The target was a transcriptional regulator.

Target sequence: MTTTEANQVTPQAAVDSAEPADHAHGVHGYHKQKDEHLKRLRRIEGQIRGLQRMVDEDVYCIDILTQVSASTKALQSFALQLLEEHLRHCVADAAAHGGDLDAKVEEATKAIGRMLRT

Starting minibinder sequence: LSDEAIKKIVKIAELVLEIKGARAAGDEKTAERKFKRAQEVHEELRKLVPPKLAREMKEFIEAA

Here is the predicted structure of the unmutated complex.
Amino acid sequence: MTTTEANQVTPQAAVDSAEPADHAHGVHGYHKQKDEHLKRLRRIEGQIRGLQRMVDEDVYCIDILTQVSASTKALQSFALQLLEEHLRHCVADAAAHGGDLDAKVEEATKAIGRMLRT
Amino acid sequence: LSDEAIKKIVKIAELVLEIKGARAAGDEKTAERKFKRAQEVHEELRKLVPPKLAREMKEFIEAA
């Protein structure tokens, strides 16, 4: 992915100078998924900023640990969402290239293992 | 991988995380309930995916 400035990160970059037409085409769909992920991460960032304030204000340690647990669960939920999207992309890629799933399945399994490892 | 298989893989991963969390909290009843649910989802997954993937997901459940 090129930088956020490009806005034509995909090959369908806006070649039409008419602004209204740009909102109807594929680039917006791609950015919508990315925007949803960033929105979730910004919410989690707020939780981390909250932890910083709790430490600064000498909040009782057990209350901080409760918030740490909440933030951990939020990151795990985000990771599960990324895993689902990755698996769907693996299926689409295999279908386009004749169904060679072995390397993609192994990669997904390693990622699952990392998510689940203690 | 069908859409159904993908959802079951993700569900098993979620259940494994919940088992680990429950055990860390000392809640063995919840951990056992989630373990049984993960086994049920795995039995359905076996019908939908290659044997190697099914075995690997089972190993994640058993290690939980």
């Amino acid at each position: 992915m090129t930088t956020t400035e490009a806005n034509q990160v995909t090959p369908q970059a806006a070649v039409d100078s008419a602004e209204p037409a740009d909102h109807a085409h594929g680039v917006h769909g791609y950015h919508k998924q990315k925007d949803e992920h960033l929105k979730r991460l910004r919410r989690i960032e707020g939780q981390i900023r909250g932890l910083q304030r709790m430490v600064d204000e000498d909040v009782y340690c057990i209350d901080i640990l409760t918030q740490v647990s909440a933030s951990t669960k939020a990151l795990q939920s985000f990771a599960l969402q990324l895993l689902e999207e990755h698996l769907r992309h693996c299926v689409a890629d295999a279908a386009a290239h004749g169904g060679d799933l072995d390397a993609k399945v192994e990669e997904a399994t390693k990622a699952i293992g990392r998510m689940l490892r203690t | 991988l069908s859409d159904e298989a993908i959802k079951k893989i993700v569900k098993i991963a979620e259940l494994v995380l919940e088992i680990k969390g429950a055990r860390a909290a000392g809640d063995e009843k919840t951990a056992e309930r989630k373990f049984k649910r993960a086994q049920e989802v795995h039995e359905e997954l076996r019908k939908l995916v290659p044997p190697k993937l099914a075995r690997e997901m089972k190993e994640f459940i058993e290690a939980a």

All structures and binding outcomes here were predicted by computer, and none was measured.

Trial 1 was Asp3Glu, in the binder's first helix, where the aspartate formed a salt bridge with target Arg88. With this substitution, predicted affinity stayed about level, so the starting sequence remained the working design. Glu3 kept the bridge but also lay near the like charge of target Glu84. The longer acid apparently offered no net advantage.

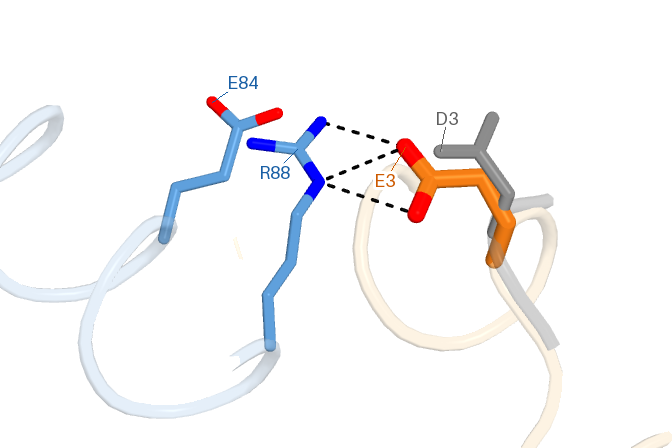
Asp3Glu beside target Glu84 and Arg88, with the old side chain gray, the new one orange and target residues blue. The close-ups each come from a single predicted structure, whose polar contacts are dashed; only those that persist from model to model count as bonds in the text.

Trial 2 was Met57Phe, in the third helix, where the methionine only grazed target Ile112. Incorporating it raised predicted affinity, and Phe57 entered the working design. The ring rested against target Thr109 and Ile112, probably filling space that the slimmer, more flexible methionine had left open.

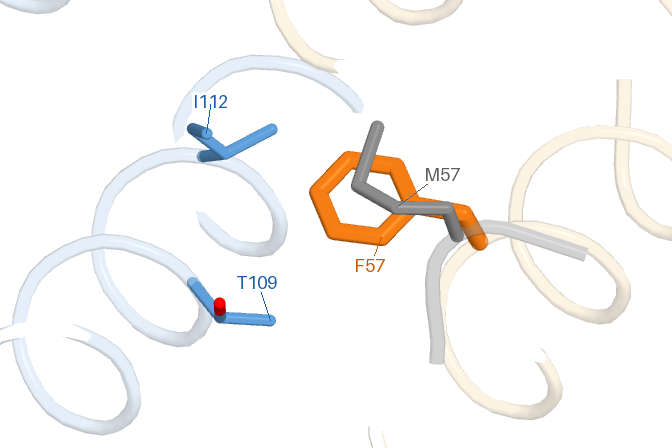
Met57Phe with target Thr109 and Ile112.

Trial 3, Leu17Ser, replaced a first-helix leucine that touched target Gln76 and Leu116. The variant was predicted to associate far less readily than the working design and was dropped. Its placement on the target was too uncertain for new contacts to be read. A small polar side chain plausibly could not replace leucine's hydrophobic surface.

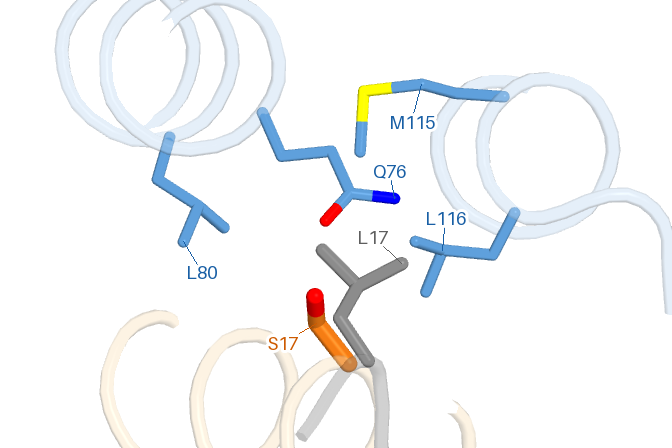
Leu17Ser with target Gln76, Leu80, Met115 and Leu116.

Trial 4 was Glu56Pro, at a third-helix glutamate lying against target Thr109. The computed call was no real difference, and Glu56 stayed. Proline also touched Thr109, suggesting that this contact needed no charge. Proline often disrupts helices, but no net cost appeared here.

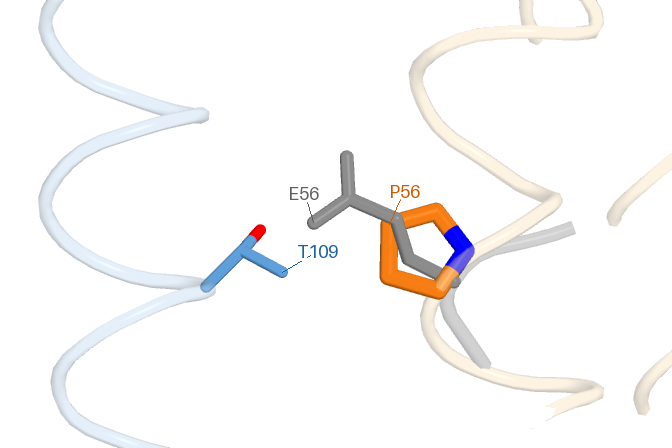
Glu56Pro next to target Thr109.

Trial 5, Leu17Asn, returned to the leucine that met target Gln76 and Leu116. This variant was modelled as a far weaker binder than the working design and was discarded. Asn17 still reached Gln76 but lost Leu116, which pointed to the hydrophobic contact as the important one.

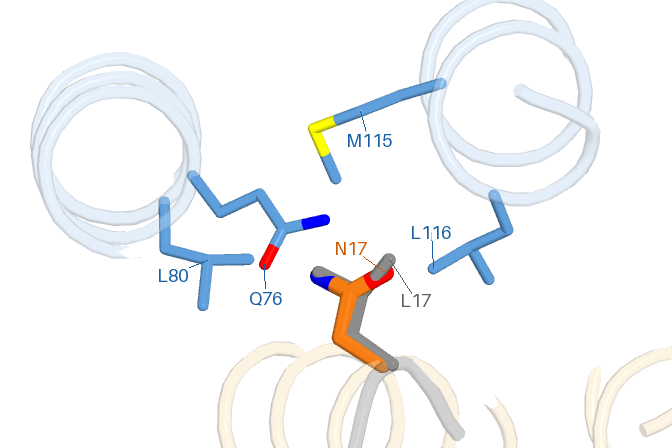
Leu17Asn with target Gln76, Leu80, Met115 and Leu116.

Trial 6 was Leu1Trp, in the binder's N-terminal loop, where the leucine leaned on target Val91. With tryptophan there, predicted affinity fell sharply, and Leu1 was kept. Trp1 touched target Leu101 and Val105 as well as Val91, so the contacts alone did not explain the loss. The broad, rigid ring may have fitted this aliphatic patch awkwardly.

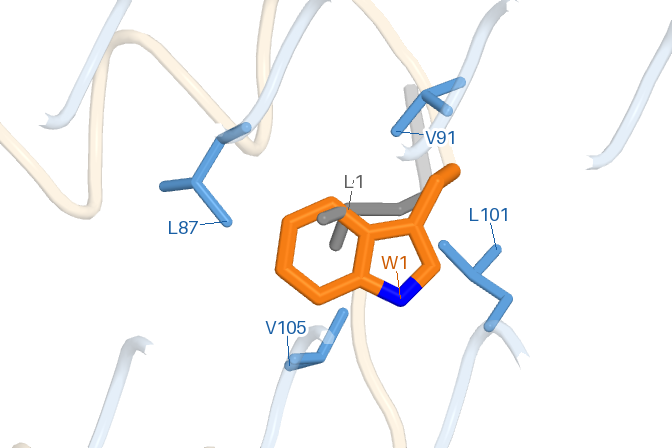
Leu1Trp with target Leu87, Val91, Leu101 and Val105.

Trial 7, Val16Ile, enlarged a first-helix residue in contact with target Leu116. Incorporating it left predicted affinity essentially unaltered, and Val16 remained. Ile16 met the same leucine and found no new partner, so its extra carbon probably buried little more surface.

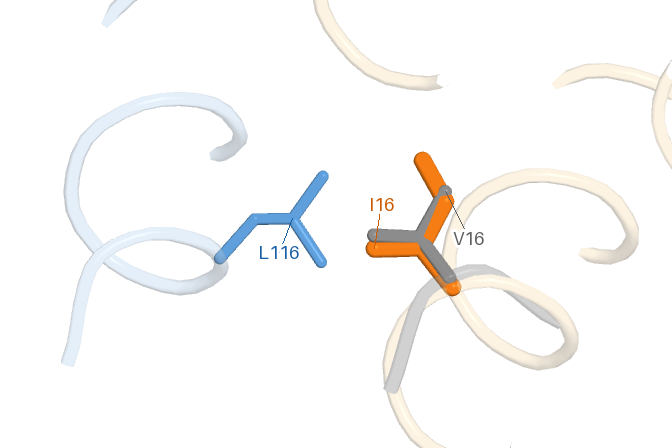
Val16Ile beside target Leu116.

Trial 8, Leu1Gly, removed the loop side chain that touched target Val91. The variant was expected to associate much less readily than the working design and was set aside. Gly1 held no consistent contact, although binder Ser2 now lay against Val91. Serine was presumably a poor stand-in for leucine on a nonpolar surface.

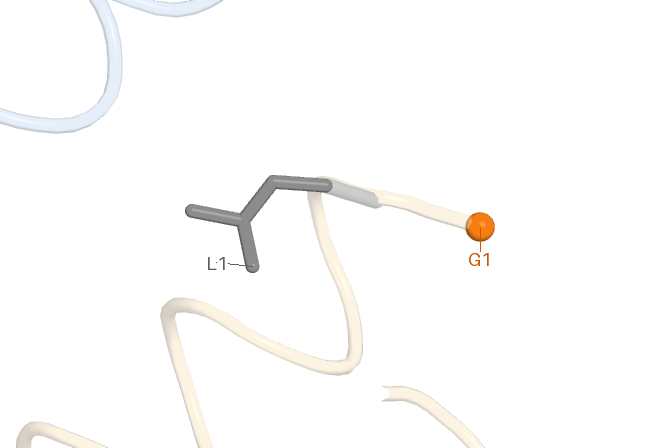
Leu1Gly, with the old binder overlaid on the new pose and no target residue near enough to draw.

Trial 9 was Leu17Trp, at the first-helix contact with target Gln76 and Leu116. The prediction was roughly a tie, so Leu17 stayed. Trp17 touched target Gln76, Leu80, Met115 and Leu116, while binder Val10 gained target Leu83 and binder Ala13 gained target Leu116. Set beside serine and asparagine, this suggested that the site needed a substantial hydrophobic group, with bulk beyond leucine tolerated but unrewarded.

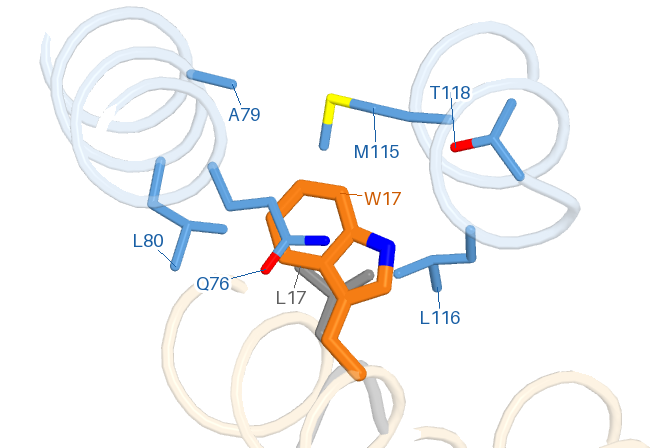
Leu17Trp with target Gln76, Ala79, Leu80, Met115, Leu116 and Thr118.

Trial 10, Phe60Asn, replaced a third-helix ring that lay across target Thr109, Ile112, Gly113 and Leu116. The variant was a much weaker predicted binder than the working design, and Phe60 was retained. Asn60 kept Leu116 and hydrogen-bonded to target Arg117. Elsewhere, binder Leu1 reached target Val105 and binder Ala13 reached target Leu116. These additions apparently could not make up for a flat ring covering the helix surface that Gly113 left exposed.

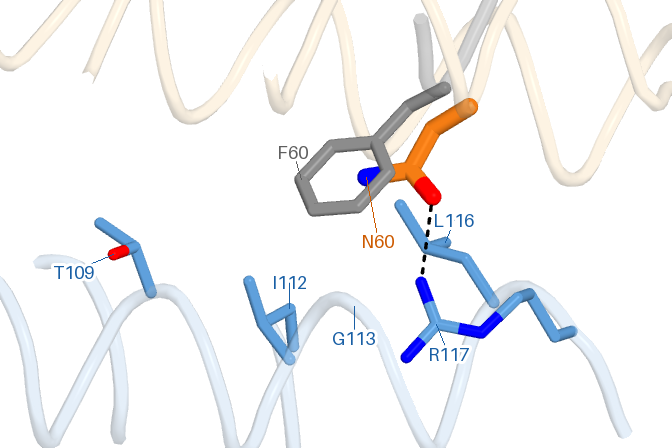
Phe60Asn with target Thr109, Ile112, Gly113, Leu116 and Arg117.

Trial 11 was Lys20Ala, at a first-helix lysine that just brushed target Leu116. With alanine in its place, predicted affinity decreased, so Lys20 stayed. Ala20 had no persistent target contact. Losing so light a touch hardly explained the result, though the lysine's reach or charge may have contributed.

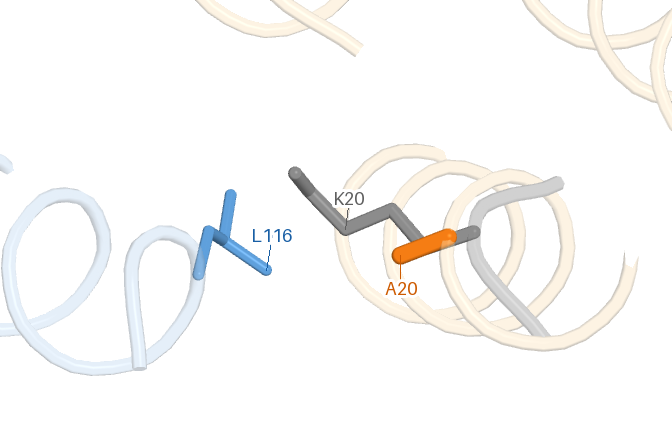
Lys20Ala near target Leu116.

Trial 12, Ile9Val, shortened a first-helix residue in marginal contact with target Leu87 and Ile112. Incorporating it made little difference to computed affinity, and Ile9 remained. Val9 only skimmed Leu87, consistent with a peripheral position where one carbon mattered little.

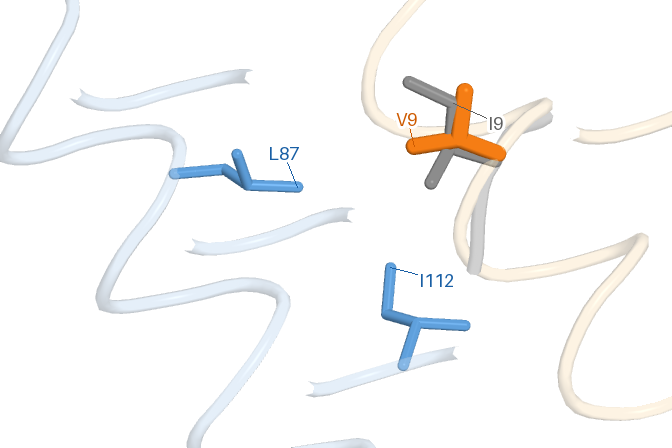
Ile9Val with target Leu87 and Ile112.

Trial 13, Leu1Ile, changed the branching of the loop residue that rested on target Val91. The variant was predicted to associate about as readily as the working design and was not adopted. Ile1 sat against target Leu101 and Val105 instead, apparently trading one aliphatic contact for others of similar worth.

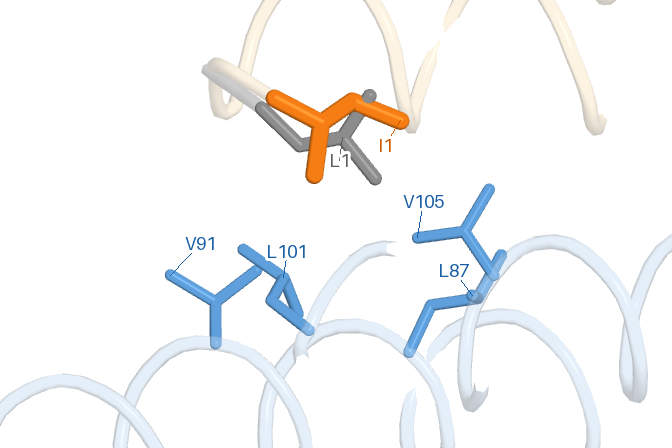
Leu1Ile with target Leu87, Val91, Leu101 and Val105.

Trial 14 was Ile6Gln, at a first-helix isoleucine nestled against target Glu84, Leu87 and Arg88. The computed call was far worse, and Ile6 was kept. Gln6 still touched Leu87 and formed a hydrogen bond to the Arg88 backbone, but lost the other packing. Isoleucine had probably covered the nonpolar stems of the charged residues, and the new bond may not have repaid the cost of stripping water from an amide.

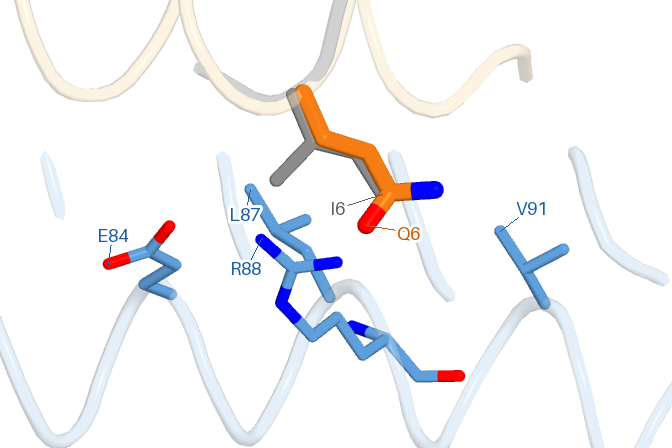
Ile6Gln with target Glu84, Leu87, Arg88 and Val91.

Trial 15 was Ala13Val, midway along the first helix, where alanine scarcely reached target Leu80, Ile112 and Leu116. The variant was a stronger predicted binder than the working design, and Val13 was carried forward alongside Phe57. Valine settled against Leu80 and Ile112, and binder Lys20 now made fuller contact with target Leu116. The added methyl groups likely filled a hydrophobic gap.

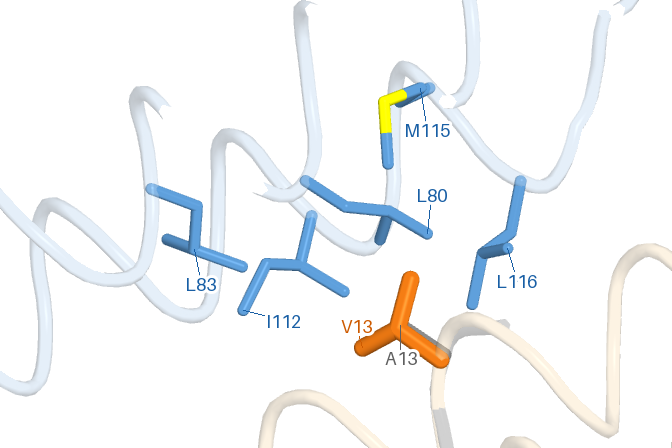
Ala13Val with target Leu80, Leu83, Ile112, Met115 and Leu116.

Trial 16 was Leu1Met, again at the loop contact with target Val91. With methionine, expected affinity held roughly steady, and Leu1 remained. Met1 touched target Val91 and Val105. Like isoleucine, it seemed to serve because it was nonpolar and close to leucine in size.

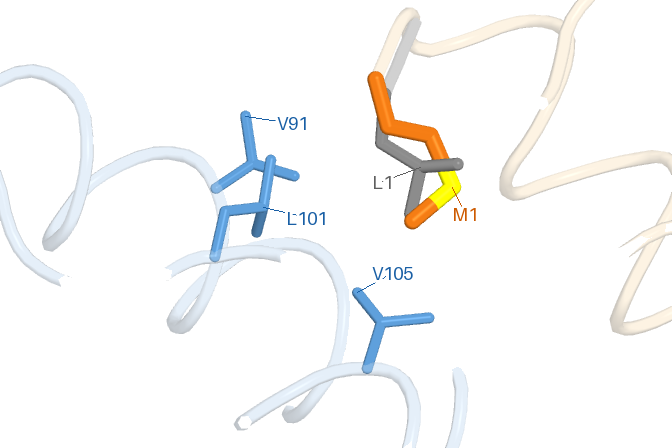
Leu1Met with target Val91, Leu101 and Val105.

Trial 17, Leu1Phe, replaced the same leucine next to target Val91. Incorporating it reduced predicted affinity, and it was not kept. Phe1 reached target Val91, Leu101 and Val105, as tryptophan had, and again the wider contact did not account for the decline. Taken together, the substitutions here suggested a preference for medium-sized nonpolar chains over rings.

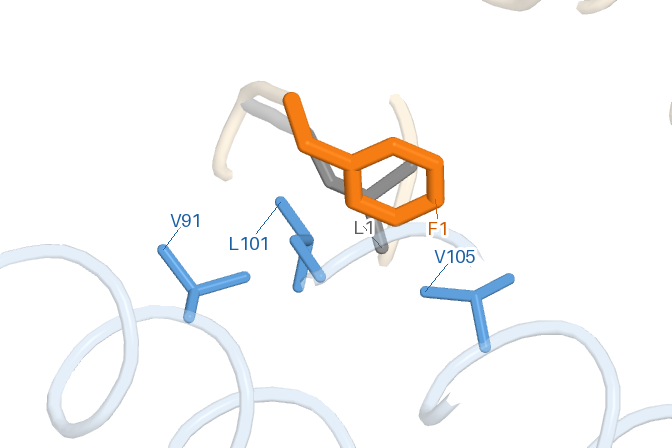
Leu1Phe with target Val91, Leu101 and Val105.

Trial 18, Phe57Met, put the original residue back where the third-helix ring met target Thr109 and Ile112, this time with binder Val13 present. The variant was modelled as associating less readily than the working design, so Phe57 stayed. Met57 made no lasting contact, which implied that the ring's packing still mattered after position 13 had been enlarged.

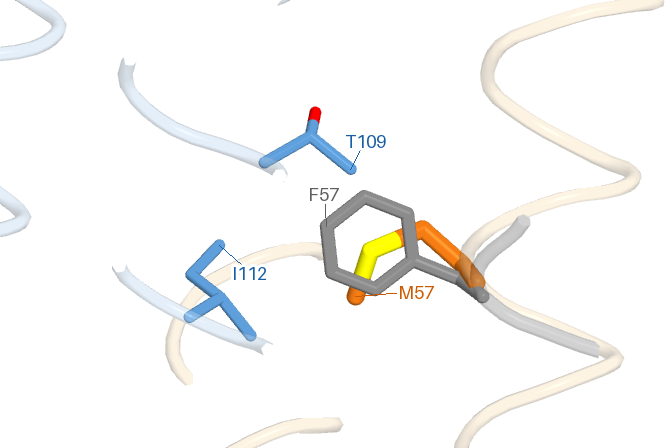
Phe57Met with target Thr109 and Ile112.

The best design overall was Ala13Val+Met57Phe. It was predicted to bind far better than the starting minibinder, and its interface was modelled with confidence.

Final sequence: LSDEAIKKIVKIVELVLEIKGARAAGDEKTAERKFKRAQEVHEELRKLVPPKLAREFKEFIEAA

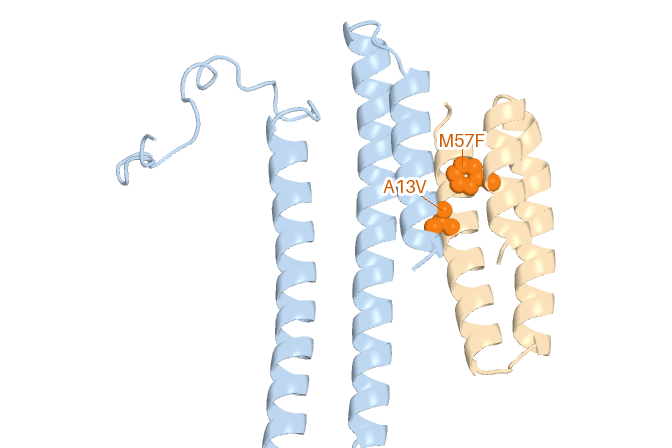
The whole final complex, with the target pale blue, the binder pale orange and the Ala13Val+Met57Phe side chains as orange spheres.

The predictions favored a binder that covered the target's nonpolar helical surface, from Leu80 to Val91 and from Val105 to Leu116, with well-fitted hydrophobic side chains. On the binder's first helix, that meant isoleucine at position 6, valine over alanine at 13, and a large hydrophobic residue such as leucine or tryptophan at 17. Lysine was preferred to alanine at 20, where in the final model it touched target Leu116 and hydrogen-bonded to that residue's backbone. On the third helix, the predictions favored phenylalanine at both 57 and 60, over target Thr109 and Ile112. Binder position 1 suited leucine, isoleucine or methionine, while positions 3, 9, 16 and 56 each tolerated the one alternative tried.

The changes to avoid, by these predictions, were polar residues at binder positions 6, 17 and 60, even when they added a hydrogen bond, and glycine or an aromatic ring at position 1. Added bulk helped only at 13 and 57, where the original side chains had fallen just short of the target's hydrophobic surface around Ile112.